# Nanobody mutations at a strand and helix surface of YtxJ

A lone tryptophan on a β-strand marks this site on the bacillithiol system redox-active protein YtxJ from a Planctomycetota bacterium. The site also takes in the end of a helix and the loop that follows it.

Target sequence: MPRSRAAAKLRGMTTRRITTKHEYEASFQAPLFLLFKHSPTCPISARAFREYEIFAAAHADVPTAWVHVIDERPLARDASARTGVEHQSPQALLLAHGKAVWNASHDAISRTSLAAACGAQRS

Starting nanobody: DVQLVESGGGLVQPGGSLRLSCAASGDTISRYLLGWYRQAPGKQRELVATINSDGIIYYADSVKGRFTISRDNAKNTVYLQMNSLRPEDTAVYYCNARRLREGSTALDYWGQGTLVTVSS

This is the structural model for those sequences.
């Protein structure tokens, strides 16, 4: 099924990919940041990433970026070591002032769960 | 709720050593991510070291090779051994305990801090 024009526009406004250590470190400096770990060639990760993209498009006020778990493996692994959250792929980490305050992996990642997690931090 | 109480801070000369302790009460720490953070005057609080429930350890680059974090679950205590201290290590050191469960907001507990001053 071809995607609707609205769905294509949402993908055209996709989230930023982290490729440098400088960009990565900035995610830990923010008051709130959603860090997504993604493996584009994995179907499970692709499904979760679609949910993440839909969430990000609907919540432009939430700073977010994703890291490629293969091409940026040192950054993806450092995120687990630094936060104490066991590495998973796909995985979403919600960071508040550089600390993981919520996480989910695989099918637990949805636009609904991401929205609930971010909302809990703003209450 | 977890209560955390740090001890072991003080004044030490450059090159010296200190051992910080953090005693926990209100819950057992065996399933918690435990950490030490520090805040120097005029600076943001920064991560120093963490140790998770499986014993996986993380150190900030600025302290690697000089500081050692450890935990004693039987004593409900986390430690920070600080060697080769430098004036830039001067800060209030805070103990932190976090409970991380997938899909839930993390529980986050802090001690009141202990002052470490490294000066001649």
């Amino acid at each position: 099924m071809p995607r609707s024009r609205a769905a294509a526009k949402l993908r055209g406004m996709t989230t930023r990919r982290i490729t440098t250590k400088h960009e990565y470190e900035a995610s830990f400096q923010a008051p709130l940041f959603l860090l997504f770990k993604h493996s584009p060639t994995c179907p499970i990760s692709a499904r979760a990433f679609r949910e993440y993209e839909i969430f990000a498009a609907a919540h432009a006020d939430v700073p977010t970026a994703w890291v490629h778990v293969i091409d940026e493996r040192p950054l993806a692994r450092d995120a687990s070591a630094r936060t104490g959250v066991e590495h998973q792929s796909p995985q979403a980490l919600l960071l508040a002032h550089g600390k993981a305050v919520w996480n989910a992996s695989h099918d637990a990642i949805s636009r609904t769960s991401l929205a609930a997690a971010c909302g809990a931090q703003r209450s | 709720d977890v209560q955390l109480v740090e001890s072991g801070g003080g004044l030490v000369q450059p090159g010296g050593s200190l051992r910080l302790s953090c005693a926990a009460s209100g819950d057992t720490i065996s399933r918690y991510l435990l950490g030490w953070y520090r805040q120097a005057p005029g600076k943001q609080r920064e991560l120093v070291a963490t140790i998770n429930s499986d014993g996986i350890i993380y150190y900030a680059d600025s302290v690697k090779g000089r500081f050692t974090i450890s935990r004693d679950n039987a004593k409900n205590t986390v430690y920070l051994q600080m060697n080769s201290l430098r004036p830039e290590d001067t800060a209030v050191y805070y103990c932190n305990a976090r409970r991380l469960r997938e899909g839930s907001t993390a529980l986050d507990y802090w001690g009141q801090g202990t002052l470490v001053t490294v000066s001649s």

Structures and effects on binding are computed with a model, not measured. Numbering is sequential along each chain, with no antibody scheme, and residues belong to the nanobody unless marked as the target's.

Initially, CDR3 runs along target K99 to S105, the strand holding that tryptophan, target W102. CDR2 meets target A81 and R82 on the helix, and framework Y37 and W110 lie against target K99. Each candidate is made from, and compared with, the best design so far, called the reference.

## 1. S104K

S104 in CDR3 only grazes target V101 and W102. With lysine there, predicted affinity increases, and the candidate becomes the reference. The lysine is just as peripheral, so contacts do not explain the gain.

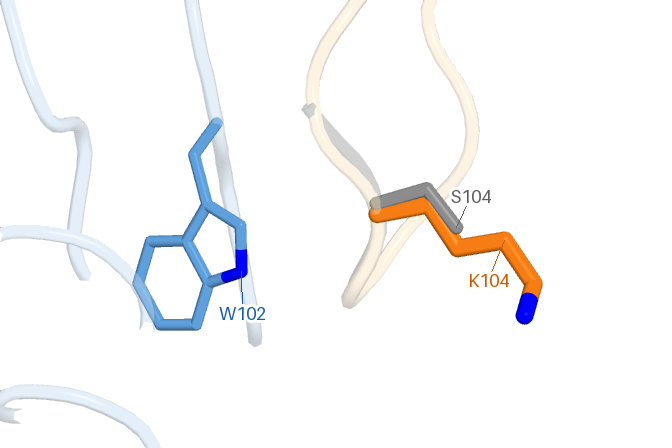
S104K beside target W102, with the old side chain gray, the new one orange and the target blue. Only one of the repeated predictions is pictured each time, with dashes for its possible hydrogen bonds; only those that persist from model to model count as bonds in the text.

## 2. D54K + Y58W + R101F

In CDR2, D54 has no stable partner, while Y58 rests on target A81 and R82 and hydrogen-bonds to the latter. R101 in CDR3 brushes target N103. The calculation favors this candidate, and all three mutations carry forward.

K54 forms a salt bridge with target E86. W58 keeps the helix packing and hydrogen-bonds to target D78, and L100 settles against target G84 and V85. Charge reversal near a glutamate and an indole donor near an aspartate both plausibly help, but neither is isolated.

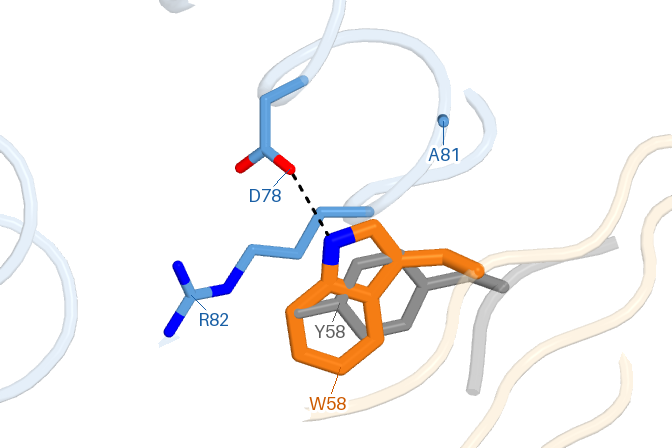
Y58W with target D78, A81 and R82.

## 3. I56R + A106M

I56 in CDR2 lightly touches target A81. A106 in CDR3 sits against target V101, and their backbones share a hydrogen bond. The pair comes out far behind in the prediction and is dropped.

The model cannot place this nanobody reliably. Methionine may crowd the paired backbones, or arginine may be repelled by target R82.

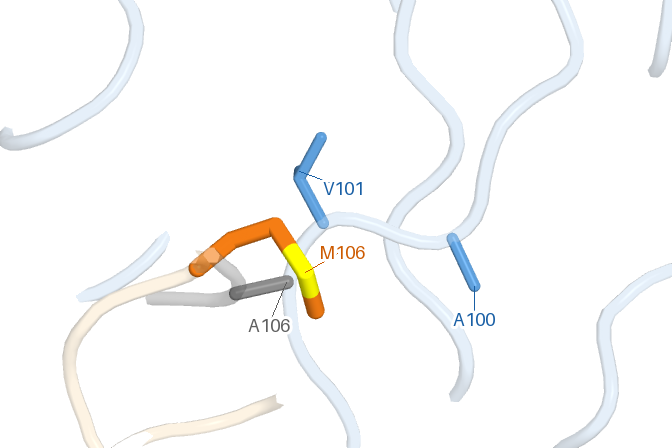
A106M laid onto the reference pose, with target A100 and V101.

## 4. W58M + T105K

W58 engages target D78, A81 and R82, whereas T105 in CDR3 skims target V101, W102, A120 and Q121. By the model, this candidate is much less likely to bind, so the reference stands.

No dependable binding geometry emerges. Methionine lacks the indole's flat face and hydrogen-bond donor, a likely cost, although T105K may contribute.

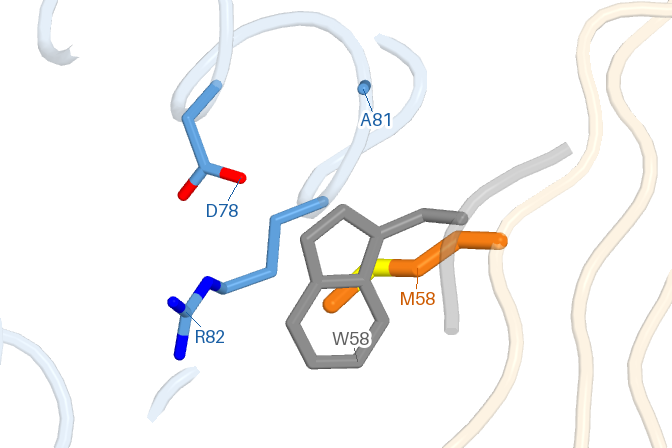
W58M with target D78, A81 and R82.

## 5. L100H

L100 in CDR3 lies against target G84 and V85 in the loop. Histidine is predicted to be helpful and enters the reference.

H100 hydrogen-bonds to the backbone of target T83 and contacts target V85 and A100, spanning loop and strand. Its ring probably suits this spot by combining packing with a polar bond that leucine cannot make.

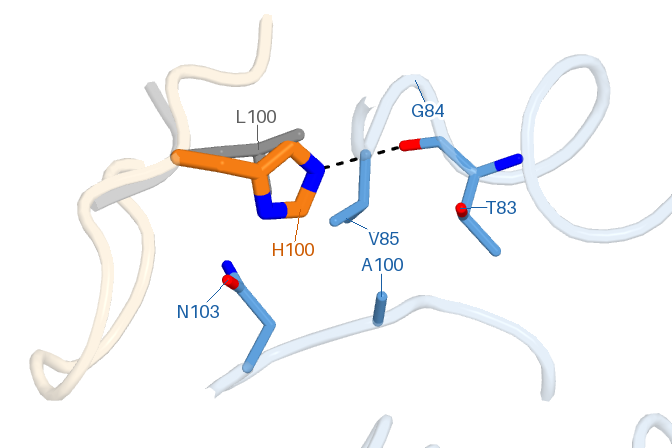
L100H with target T83, G84, V85, A100 and N103.

## 6. K54S + H100L + G103P

K54 pairs with target E86, and H100 contacts target T83, V85 and A100. The backbone of G103 in CDR3 hydrogen-bonds to target W102 and to the backbone of target N103. Predicted affinity decreases sharply, and none of the mutations is kept.

S54 loses the salt bridge, L100 rests only on target G84, and P103 hardly reaches target N103. A106 also releases target V101, although D108 gains a salt bridge with target K99. Proline, rigid and without a backbone NH, may disrupt the strand pairing, but the other losses could matter too.

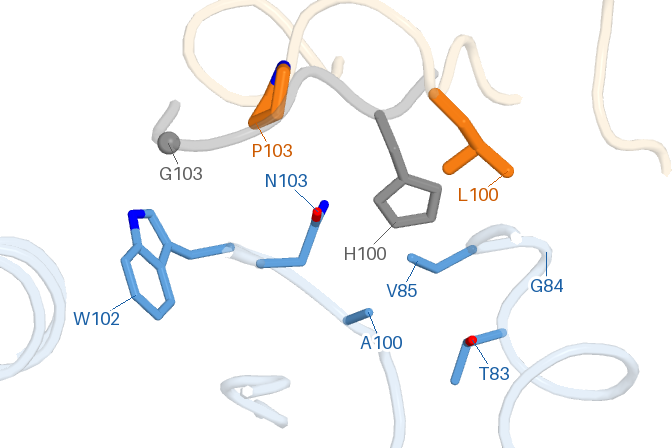
H100L + G103P with target T83, G84, V85, A100, W102 and N103.

## 7. W58K + H100I + E102R

W58 lies on the target helix, and H100 spans loop and strand. E102 in CDR3 contacts target A104 and hydrogen-bonds to both backbone and side chain of target S105. The combination is strongly disfavored by the calculation and is discarded.

The modelled complex is too uncertain to assign contacts. Each mutation removes or alters a hydrogen-bonding group, so several anchors may fail together.

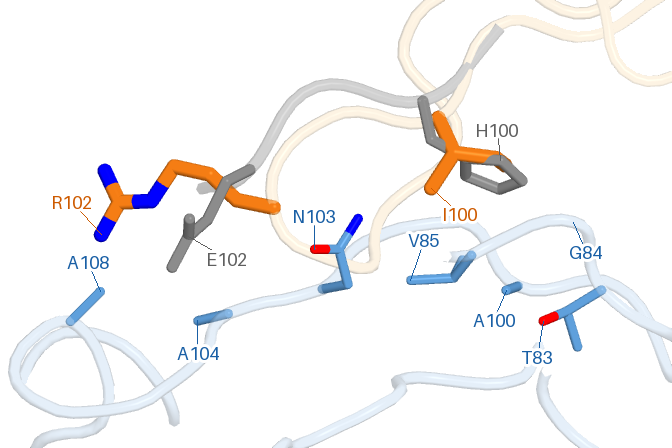
H100I + E102R laid onto the reference pose, with target residues including T83, V85, A100 and A104.

## 8. K104F + T105Y

Both old CDR3 residues graze target V101 and W102, and T105 also brushes target Q121. The aromatic pair is predicted to be very harmful, leaving the reference unchanged.

F104 packs against target W102, A117 and A120, but Y105 finds no lasting contact, and R98 loses its hydrogen bond to the backbone of target A100. The added packing may come at the price of shifting CDR3.

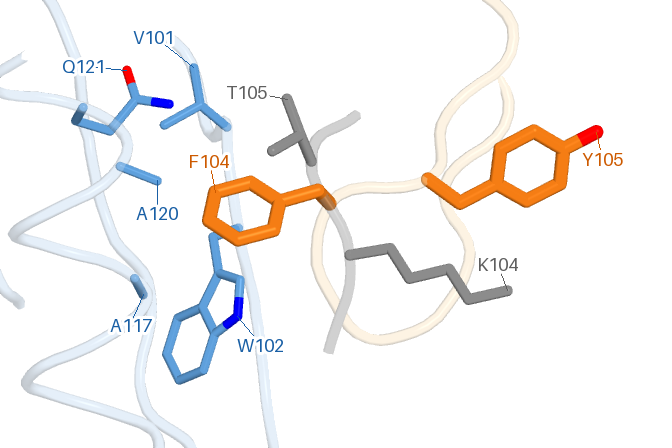
K104F + T105Y with target V101, W102, A117, A120 and Q121.

## 9. K104R

K104 makes only glancing contact with target V101 and W102. Predicted affinity is essentially unchanged, and lysine stays. Arginine touches the same residues just as lightly, suggesting that either long, positive side chain serves at this edge.

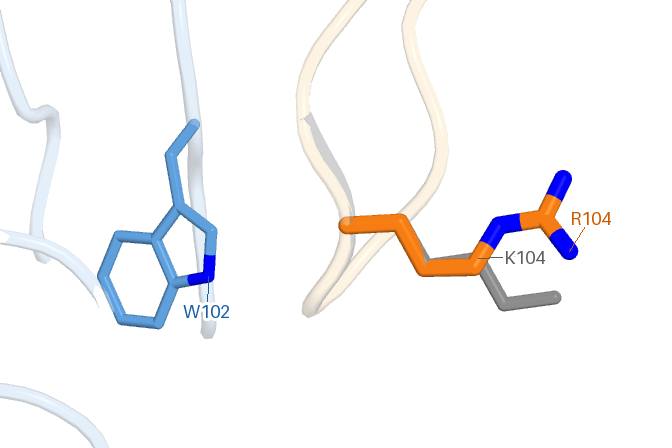
K104R beside target W102.

## 10. L33F + T50L + E102D

L33 in CDR1 rests on target T83 and G84, T50 in CDR2 hydrogen-bonds to the backbone of target A81, and E102 holds target A104 and S105. In the prediction this candidate falls far behind, and it is set aside.

F33 contacts target G84, L50 trades the hydrogen bond for packing on target R82 and T83, and D102 preserves the glutamate's contacts. Target K99 loses Y37 but gains a salt bridge with D108. A bulky, nonpolar residue at position 50 is a plausible cause, though it is not tested alone.

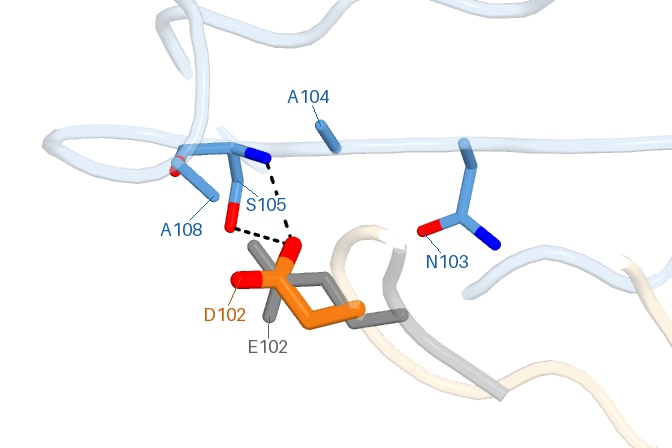
E102D with target N103, A104, S105 and A108.

## 11. R98P + F101Y + A106L

In CDR3, R98 lies against target K99 and hydrogen-bonds to the backbone of target A100. F101 skims target N103, and A106 pairs with target V101. The model finds binding far less likely, and the reference is retained.

No trustworthy placement results. Proline could distort CDR3, and leucine at 106, like methionine earlier, could be too large.

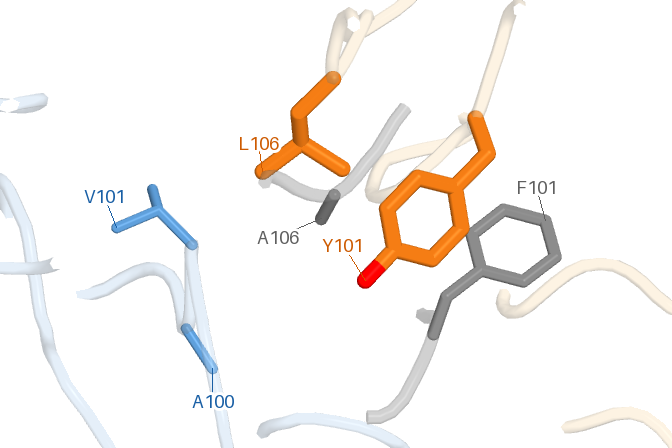
F101Y + A106L laid onto the reference pose, with target A100 and V101.

## 12. T50S

T50 hydrogen-bonds to the backbone of target A81. Serine is predicted to be harmless but brings no gain, so threonine remains.

S50 only brushes target A81 and R82. The hydrogen bond thus seems dispensable, and any harm from leucine here would more likely stem from its bulk.

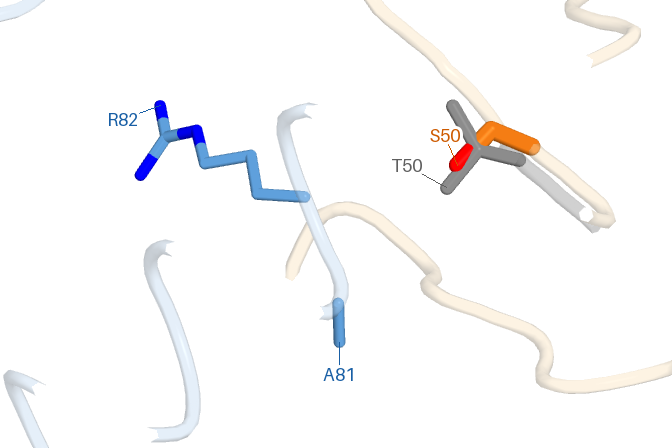
T50S with target A81 and R82.

## 13. L33F + R98M

L33 contacts target T83 and G84, while R98 engages target K99 and the backbone of target A100. This pair comes out ahead in the prediction and becomes the reference.

F33 extends its packing to target R82, and M98 stays against target K99 without the backbone bond. N96 now hydrogen-bonds to target K99, and H100 adds contact with target G84 and a bond to the backbone of target A100. Methionine may relieve repulsion beside the lysine while still covering its aliphatic stem, though either mutation could contribute.

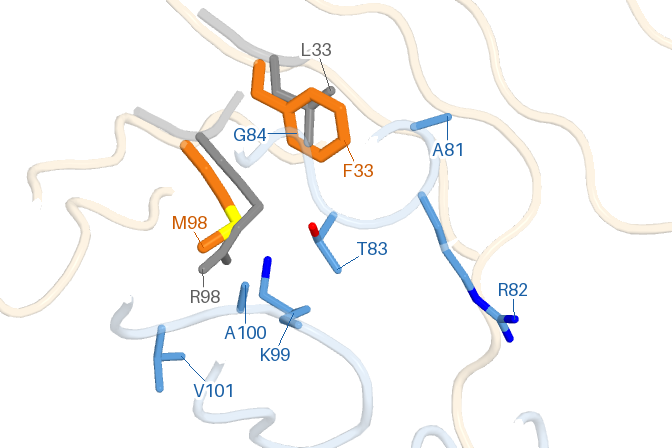
L33F + R98M with target residues including R82, T83, G84, K99 and A100.

## 14. F33S

F33 covers target R82, T83 and G84. The calculation rates serine about equally, and phenylalanine is kept.

S33 scarcely touches target T83 and G84, H100 loses target G84, and E102 gains packing on target S105. The ring appears unnecessary, which points indirectly to R98M as the source of the preceding gain.

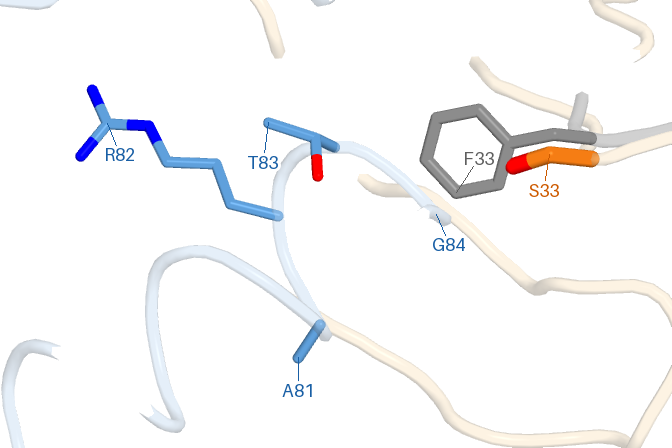
F33S with target A81, R82, T83 and G84.

## 15. N96G + F101E + E102D

In CDR3, N96 hydrogen-bonds to target K99 and F101 grazes target N103. E102 contacts target A104 and A108 and bonds to target S105. Predicted affinity decreases steeply, and the reference holds.

The model settles on no reliable arrangement. Glycine may loosen the base of CDR3, or the added negative charge may be unwelcome. Aspartate at 102 keeps its contacts in candidate 10, so its share is unclear.

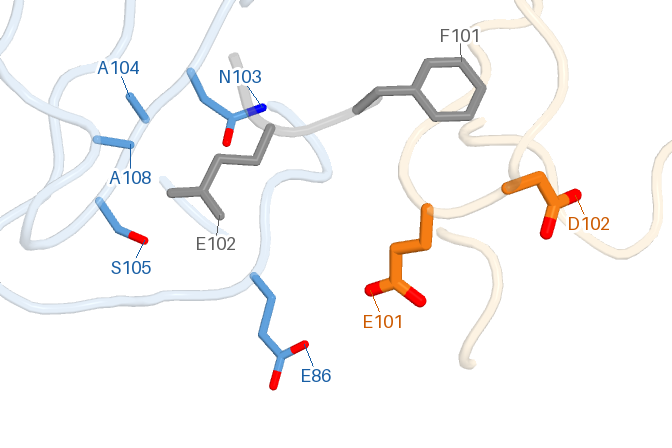
F101E + E102D laid onto the reference pose, with target E86, N103, A104, S105 and A108.

## The resulting design

Candidate 13 is the overall best and comes out far ahead of the start in the prediction. It carries L33F + D54K + Y58W + R98M + L100H + R101F + S104K.

Final sequence: DVQLVESGGGLVQPGGSLRLSCAASGDTISRYFLGWYRQAPGKQRELVATINSKGIIWYADSVKGRFTISRDNAKNTVYLQMNSLRPEDTAVYYCNAMRHFEGKTALDYWGQGTLVTVSS

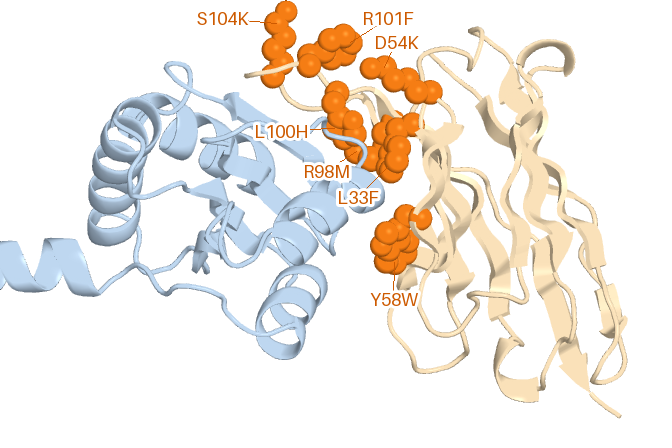
The final complex, with the target pale blue, the nanobody pale orange and side chains that differ from the start as orange spheres.

## What the target wants

The predictions favor a CDR3 that pairs with the target strand through small residues, G103 and A106, while E102 hydrogen-bonds to target S105. Histidine is preferred over leucine at 100, where it bonds to the backbones of target T83 and A100. Target K99 appears best served by neutral packing from Y37, M98 and W110, with N96 and D108 as polar partners.

On the helix, the favored designs place tryptophan at 58 against target D78, A81 and R82. Framework D61 pairs with target K21. K54 reaches target E86 in earlier references, but that bridge is not among the final contacts. Position 104 suits lysine or arginine, 50 accepts threonine or serine, and 33 tolerates phenylalanine or serine.

The predictions disfavor candidates with proline at 98 or 103, bulk at 50 or 106, aromatics at both 104 and 105, or replacements for W58, H100 or E102. Each of these warnings comes from combined mutations, so the individual costs remain inferences.